Researcher: The target is a DUF6894 domain-containing protein from Methylobacterium: MPVERYRFHCTDGEHAVIDRTGRWVRNPELIWSHAERVAREVMDSCGSQLDWSEWIVDIHDSKGRRAGMLNFTDVRDERQAA

The starting binder is a nanobody: QVQLVESGGGLVQAGGSLRLSCAASGSVSNILMMGWYRQAPGKQRELVATITDNGYTRYADSVKGRFTISRDNAKNTVYLQMNSLKPEDTAVYYCRHNQWVGSRIRSYWGQGTQVTVSS

Predicted structure:
Amino acid sequence: MPVERYRFHCTDGEHAVIDRTGRWVRNPELIWSHAERVAREVMDSCGSQLDWSEWIVDIHDSKGRRAGMLNFTDVRDERQAA
Amino acid sequence: QVQLVESGGGLVQAGGSLRLSCAASGSVSNILMMGWYRQAPGKQRELVATITDNGYTRYADSVKGRFTISRDNAKNTVYLQMNSLKPEDTAVYYCRHNQWVGSRIRSYWGQGTQVTVSS
Repeated sequence: MPVERYRFHCTDGEHAVIDRTGRWVRNPELIWSHAERVAREVMDSCGSQLDWSEWIVDIHDSKGRRAGMLNFTDVRDERQAA
Repeated sequence: QVQLVESGGGLVQAGGSLRLSCAASGSVSNILMMGWYRQAPGKQRELVATITDNGYTRYADSVKGRFTISRDNAKNTVYLQMNSLKPEDTAVYYCRHNQWVGSRIRSYWGQGTQVTVSS
């Protein structure tokens, strides 16, 4: 059965971290947990102390249509929660 | 090419209300967010409120609880309801529209509408 490839682009409206690889997802409900992981990876890679308050993950399906959006401010810091 | 048409500014007494509108037209596609910024004389332009395509809102601390951003589902139009206005809200208010164009984000700005709050 074919899975669908989603792209998880991060942006504050001026700057972008483009997902050039994408992620193959069988269950569409899992796009949200992957978006959270992508947001954490971007913050960890670029500097977690930077102001991320305007950043979102813009989720696109295989046809380039928006499948969802996730605010970085809604992403829980797993290290802090533990 | 996207054109933004702003309306609703004017003169109002402190404590009053105004509603700003901004309609986007032209090559509108893959809208990321729309919002309002303001610039008072001698100050830098500052964020007032934004709303993403899926409805997430953000506000400057100075306007929380007094201003509400909203969107008309059908019209690519964003509104700013401004209540309990204060003289310090006096500024030119600018609409901003961000969208994807290919793999790049493009920003478009309105020409601004004056809001003046008298004491």

Where do they meet?

Modeller: All structures and outcomes here are computed predictions, untested by experiment. Numbering runs sequentially along each chain, without an antibody scheme.

The nanobody covers several target strands and their neighbouring loops. In CDR1, L32 rests on the target's T11, I56 and D58. In CDR2, D53 forms a salt bridge with target R66, N54 touches target M69, Y56 lies against target N71, and R58 reaches the target's S53 and E54. In CDR3, W100 covers the target's H9, A16, I18 and H60 and hydrogen-bonds to its D58, while R96 pairs with target E14.

Researcher: In the first round, does the binder substitution L32F damage the interface?

Modeller: Yes, predicted binding suffers. Leucine fits against the target's T11, I56 and D58, whereas with phenylalanine the binder cannot be placed reliably. The larger, rigid ring may not fit this patch of strands. The starting design stays.

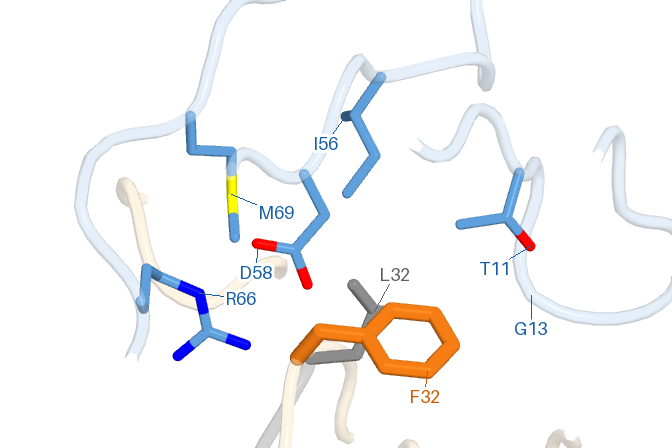
L32F is shown near target T11, I56 and D58, with the old side chain gray, the new one orange and target residues blue. The close-ups each come from a single predicted structure, whose polar contacts are dashed; only those that persist from model to model count as bonds in the text.

Researcher: Up, down or flat: how does I31V affect binding?

Modeller: Flat, in the prediction. This CDR1 residue hydrogen-bonds to target R66 through its backbone, which valine does too, so the side chain probably matters little. Binder D53 loses its packing against R66 at no evident cost. I31 is retained.

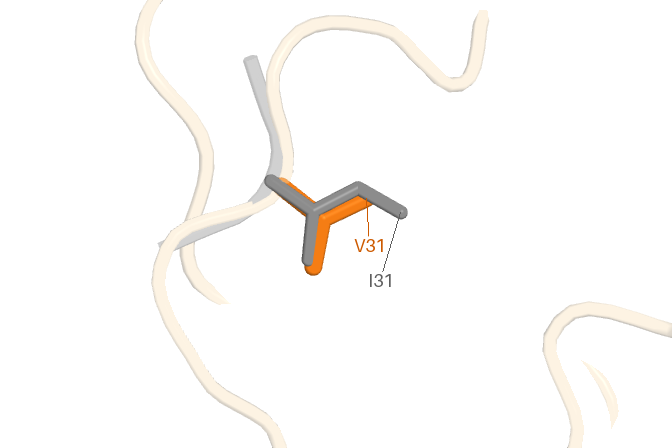
I31V is shown with no target residue close enough to be drawn.

Researcher: What is the verdict on T52Q: tighter, looser or the same?

Modeller: Tighter, as modelled. Threonine in CDR2 only grazes the target's I56 and M69, while glutamine hydrogen-bonds to target N71, plausibly because its amide reaches farther. Binder N54 also gains a bond to N71, and binder N30 bonds to the target's R66 and G64 backbone, although some packing on target S53 and G13 goes. With T52Q, this becomes the best design so far.

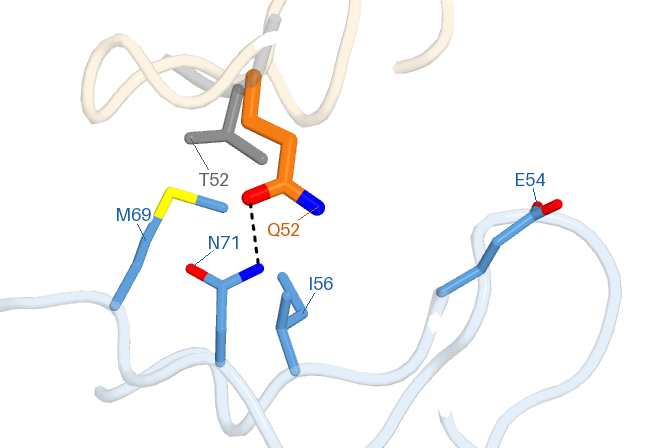
T52Q is shown with target E54, I56, M69 and N71.

Researcher: Do L32I and R58Y together harm that design?

Modeller: Yes, binding is predicted to suffer badly, and the binder sits differently. Residue 32 leaves the target's T11 and D58 for its M69. Binder R58 lies against target E54, a natural partner for a positive charge, but tyrosine finds no lasting contact. This round cannot divide the blame, and neither substitution is kept.

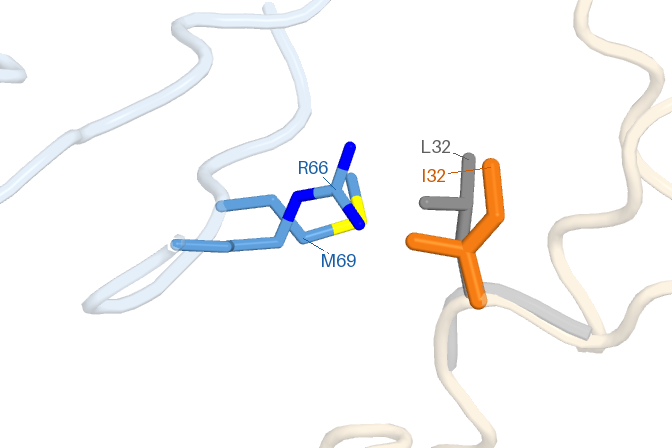
L32I is shown near target R66 and M69, with the old binder laid onto the new pose.

Researcher: Does binding go up, go down or stay flat with I105Y?

Modeller: Up, by prediction. Isoleucine in CDR3 touches the target's T11 and G13. Tyrosine spreads across its H9, T11, A16, I18 and D58 and hydrogen-bonds to D58. A ring tipped with a hydroxyl seems suited to a partly nonpolar surface with a carboxylate beside it. Elsewhere, binder L32 gains contact with target I56 and binder Q52 with target M69, while binder N54 loses its bond to target N71. I105Y is carried forward.

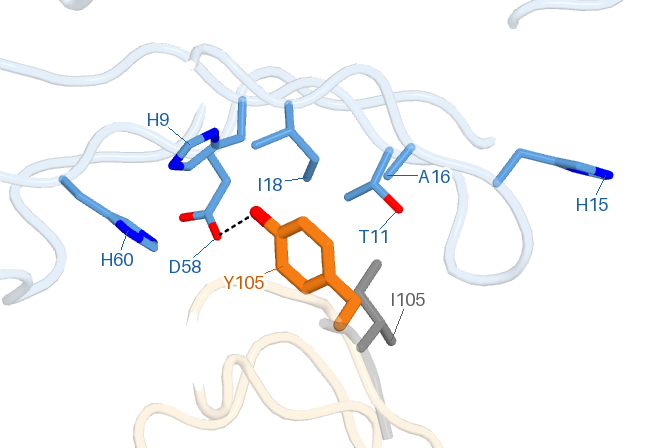
I105Y is shown with target H9, T11, A16, I18 and D58.

Researcher: Tighter, looser or the same for N54L with N98S?

Modeller: The prediction is tighter. In CDR2, asparagine touches only target M69, while leucine also lies against R66 and G68, perhaps burying more nonpolar surface. In CDR3, serine keeps the hydrogen bond to the backbone of target G13 and now nestles against that residue. The binder's framework joins in too: Y37 and L47 meet target E54, with Y37 hydrogen-bonding to it, as binder R58 gives up its packing there. Neither substitution can take the credit alone, and both enter the best design so far.

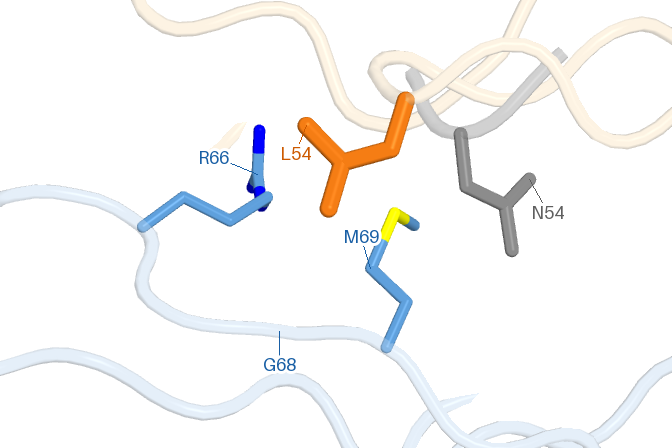
N54L is shown with target R66, G68 and M69.

Researcher: Would R106Q damage the interface?

Modeller: No, binding is expected to hold. Either side chain at this CDR3 position merely brushes target G13, so the positive charge appears to contribute little. The substitution is not taken up.

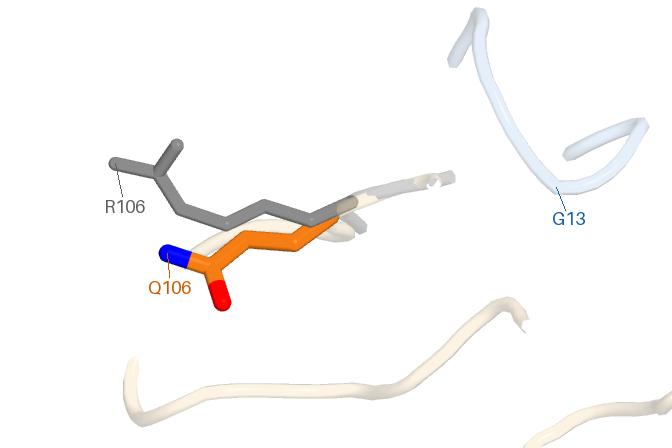
R106Q is shown beside target G13.

Researcher: Up, down or flat for R58E?

Modeller: Sharply down, as computed. The binder's arginine hydrogen-bonds to the backbone of target S53, and the glutamate variant has no dependable placement. Glutamate cannot donate that bond, and its negative charge may be repelled by nearby target E54. R58 stays.

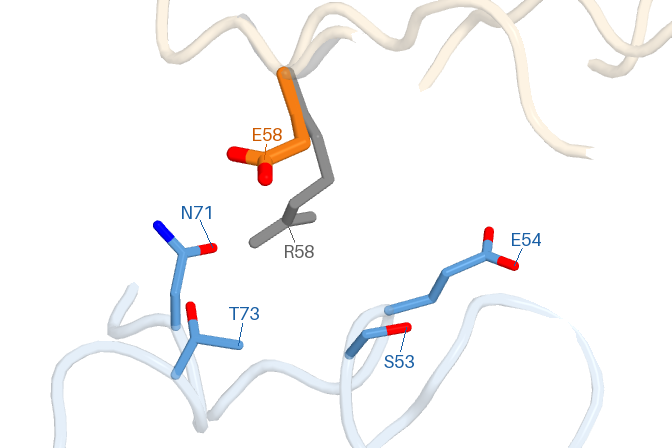
R58E is shown near target S53 and E54, with the variant laid onto the earlier design's pose.

Researcher: What is your verdict on V101S?

Modeller: The same predicted binding. Neither valine nor serine at this CDR3 position keeps in contact with the target, which probably explains why a change in polarity makes little difference. The best design so far keeps valine.

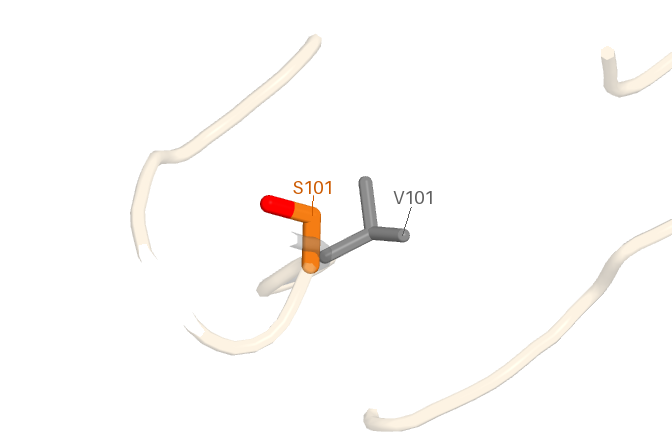
V101S is shown without target residues, as none lies near enough.

Researcher: Does combining Y56F and Y105F hurt the interface?

Modeller: Yes, modelled binding suffers greatly, and no clear binding arrangement emerges. Each substitution removes a hydroxyl. Binder Y56 simply leans on target N71, whereas Y105 hydrogen-bonds to target D58. That makes position 105 the likelier cause, but a paired change cannot establish it. Both tyrosines remain.

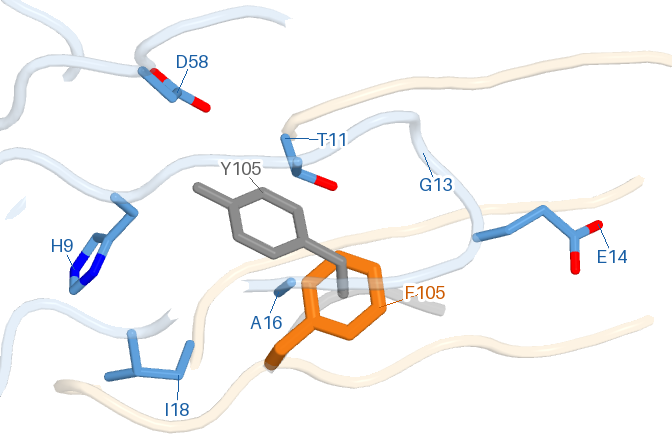
Y105F is shown with target H9, T11, A16, I18 and D58.

Researcher: Which way does L32K move binding?

Modeller: Far down, in the prediction. In the best design so far, leucine sits among the target's T11, I56, D58 and M69. With lysine, the binder's position becomes uncertain. Although target D58 offers an opposite charge, burying lysine among the other neighbours probably costs more than a salt bridge could repay. Leucine is kept.

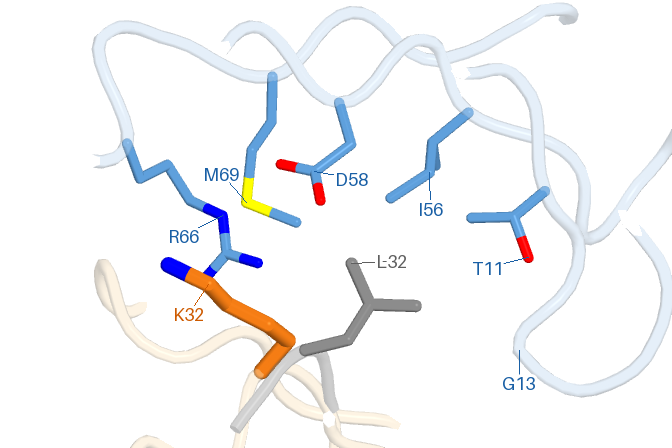
L32K is shown near target T11, I56, D58 and M69, with the variant laid onto the earlier design's pose.

Researcher: Is Y105F alone tighter, looser or the same?

Modeller: Much looser, as predicted. Phenylalanine loses the bond to target D58 and shifts from the target's H9, T11 and I18 toward its G13 and E14, still touching A16. Binder W100 bonds to D58 instead, without making up the loss. The hydroxyl appears to anchor the ring, and its removal could by itself account for the result with Y56F. Y105 stays.

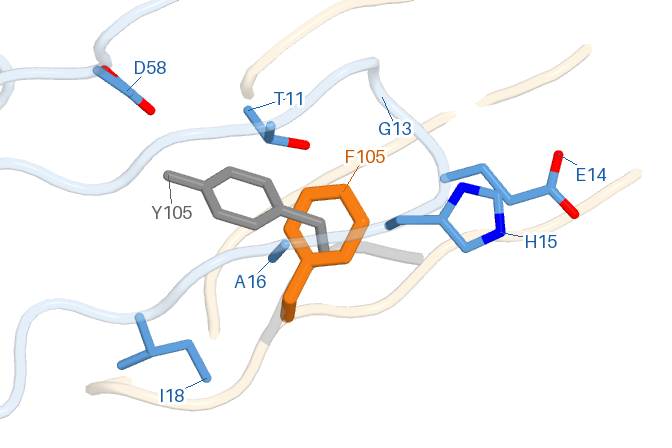
Y105F is shown with target T11, G13, E14, A16 and D58.

Researcher: Can you tell me whether L54A damages the interface?

Modeller: Yes, binding is expected to weaken. Alanine still touches target M69 but loses leucine's contacts with R66 and G68, and a new hydrogen bond from binder R58 to target S53 does not compensate. This suggests that leucine's reach is useful, and it remains in place.

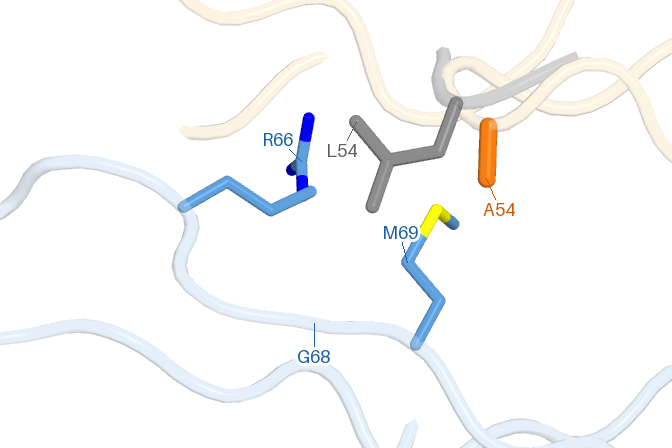
L54A is shown with target R66, G68 and M69.

Researcher: Up, down or flat with Y105I?

Modeller: Predicted binding goes down. Restoring isoleucine trades tyrosine's broad contact and its bond to target D58 for contacts with the target's G13, E14 and H15. Binder W100 again bonds to D58 and also picks up target A16. This supports a role for the hydroxyl, though the contacts do not explain why isoleucine costs less than phenylalanine. Tyrosine is retained.

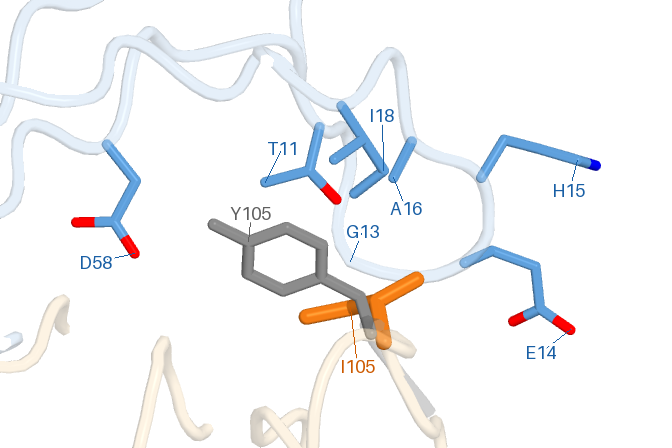
Y105I is shown with target G13, E14, H15 and D58.

Researcher: What is the verdict on N30R together with L32M?

Modeller: Far looser, as modelled. In CDR1, residue 30 exchanges its hydrogen bond to target R66 for bonds to the target's H60 and G64 backbone. Methionine keeps target T11 and bonds to R66 through its backbone, but loses I56, D58 and M69. Binder I31 lets go of R66, and binder Q52 switches from target N71 to R66. The new bonds apparently cannot replace what is lost, though either substitution could be responsible. Both are set aside.

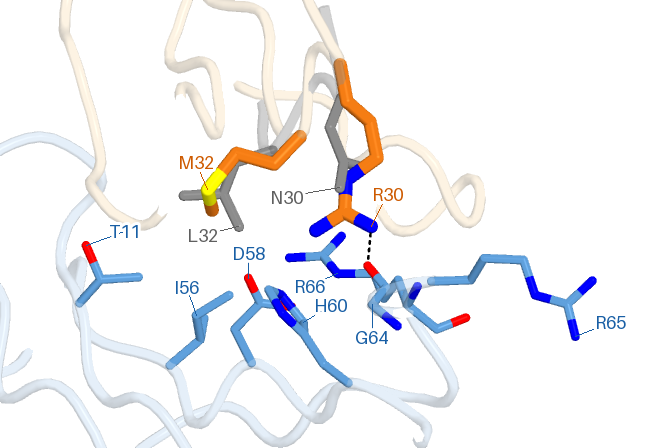
L32M and N30R are shown with target T11, I56, D58, H60, G64 and R66.

Researcher: Do Y56F and V101S together harm the interface?

Modeller: No, computed binding holds. Phenylalanine rests on target N71 as tyrosine does, and residue 101 still has no persistent partner. Since V101S alone is also neutral, the hydroxyl of binder Y56 looks dispensable, unlike that of Y105. The best design so far is unchanged.

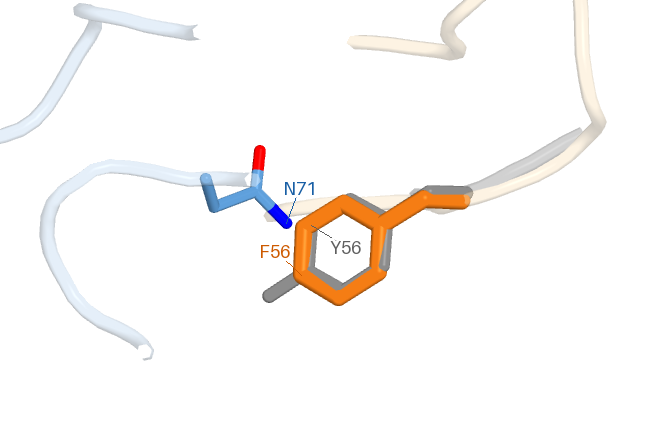
Y56F is shown beside target N71.

Researcher: Does R58I send binding up, down or nowhere?

Modeller: Steeply down, by prediction, with no trustworthy placement of the binder. Isoleucine's side chain cannot make arginine's bond to the backbone of target S53. Because an uncharged replacement also fares badly, repulsion alone is unlikely to explain this position. Arginine's length, positive charge or hydrogen bonding probably matters, and R58 is kept.

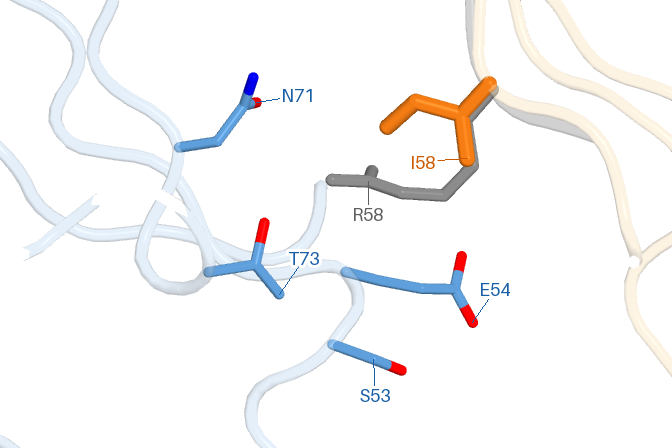
R58I is shown near target S53 and E54, with the variant laid onto the earlier design's pose.

Researcher: Which design comes out best overall?

Modeller: The one carrying T52Q, N54L, N98S and I105Y. Its predicted binding is far better than the starting design's, and its interface is modelled with confidence. Its sequence is: QVQLVESGGGLVQAGGSLRLSCAASGSVSNILMMGWYRQAPGKQRELVATIQDLGYTRYADSVKGRFTISRDNAKNTVYLQMNSLKPEDTAVYYCRHSQWVGSRYRSYWGQGTQVTVSS

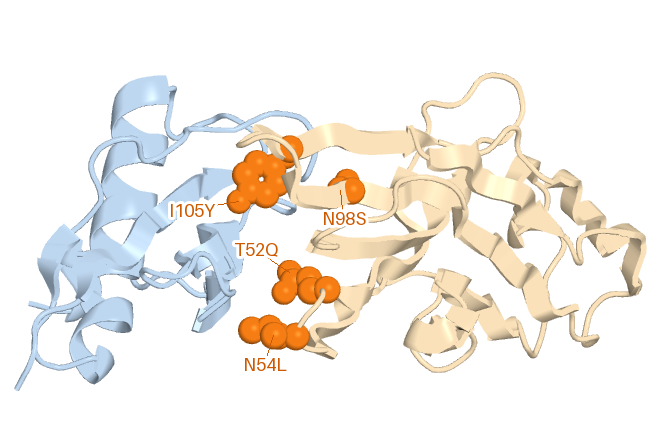
The whole final complex is shown with the target pale blue, the binder pale orange and the side chains that differ from the start as orange spheres.

Researcher: So what does this target want from a binder?

Modeller: The predictions depend most clearly on binder positions 105, 32 and 58. They favor tyrosine at 105, with its ring across the target's H9, T11, A16 and I18 and its hydroxyl bonded to target D58. They favor leucine at 32, against the target's T11, I56, D58 and M69, and arginine at 58, reaching the backbone of target S53 beside acidic E54.

Around these, they favor glutamine at 52 to bond with target N71, and leucine over alanine at 54 to cover the target's R66, G68 and M69. Serine at 98 fits against target G13, though its own contribution is not isolated. Binder W100 over the target's H9, I18 and H60, and the salt bridges from binder D53 to target R66 and binder R96 to target E54, also belong to the final interface, but no round varies those residues.

There appears to be room for valine at 31, phenylalanine at 56, serine at 101 and glutamine at 106. The predictions argue against a bulky ring or a charge at 32, an acidic or nonpolar replacement at 58, shrinking the side chain at 54, and losing the hydroxyl at 105.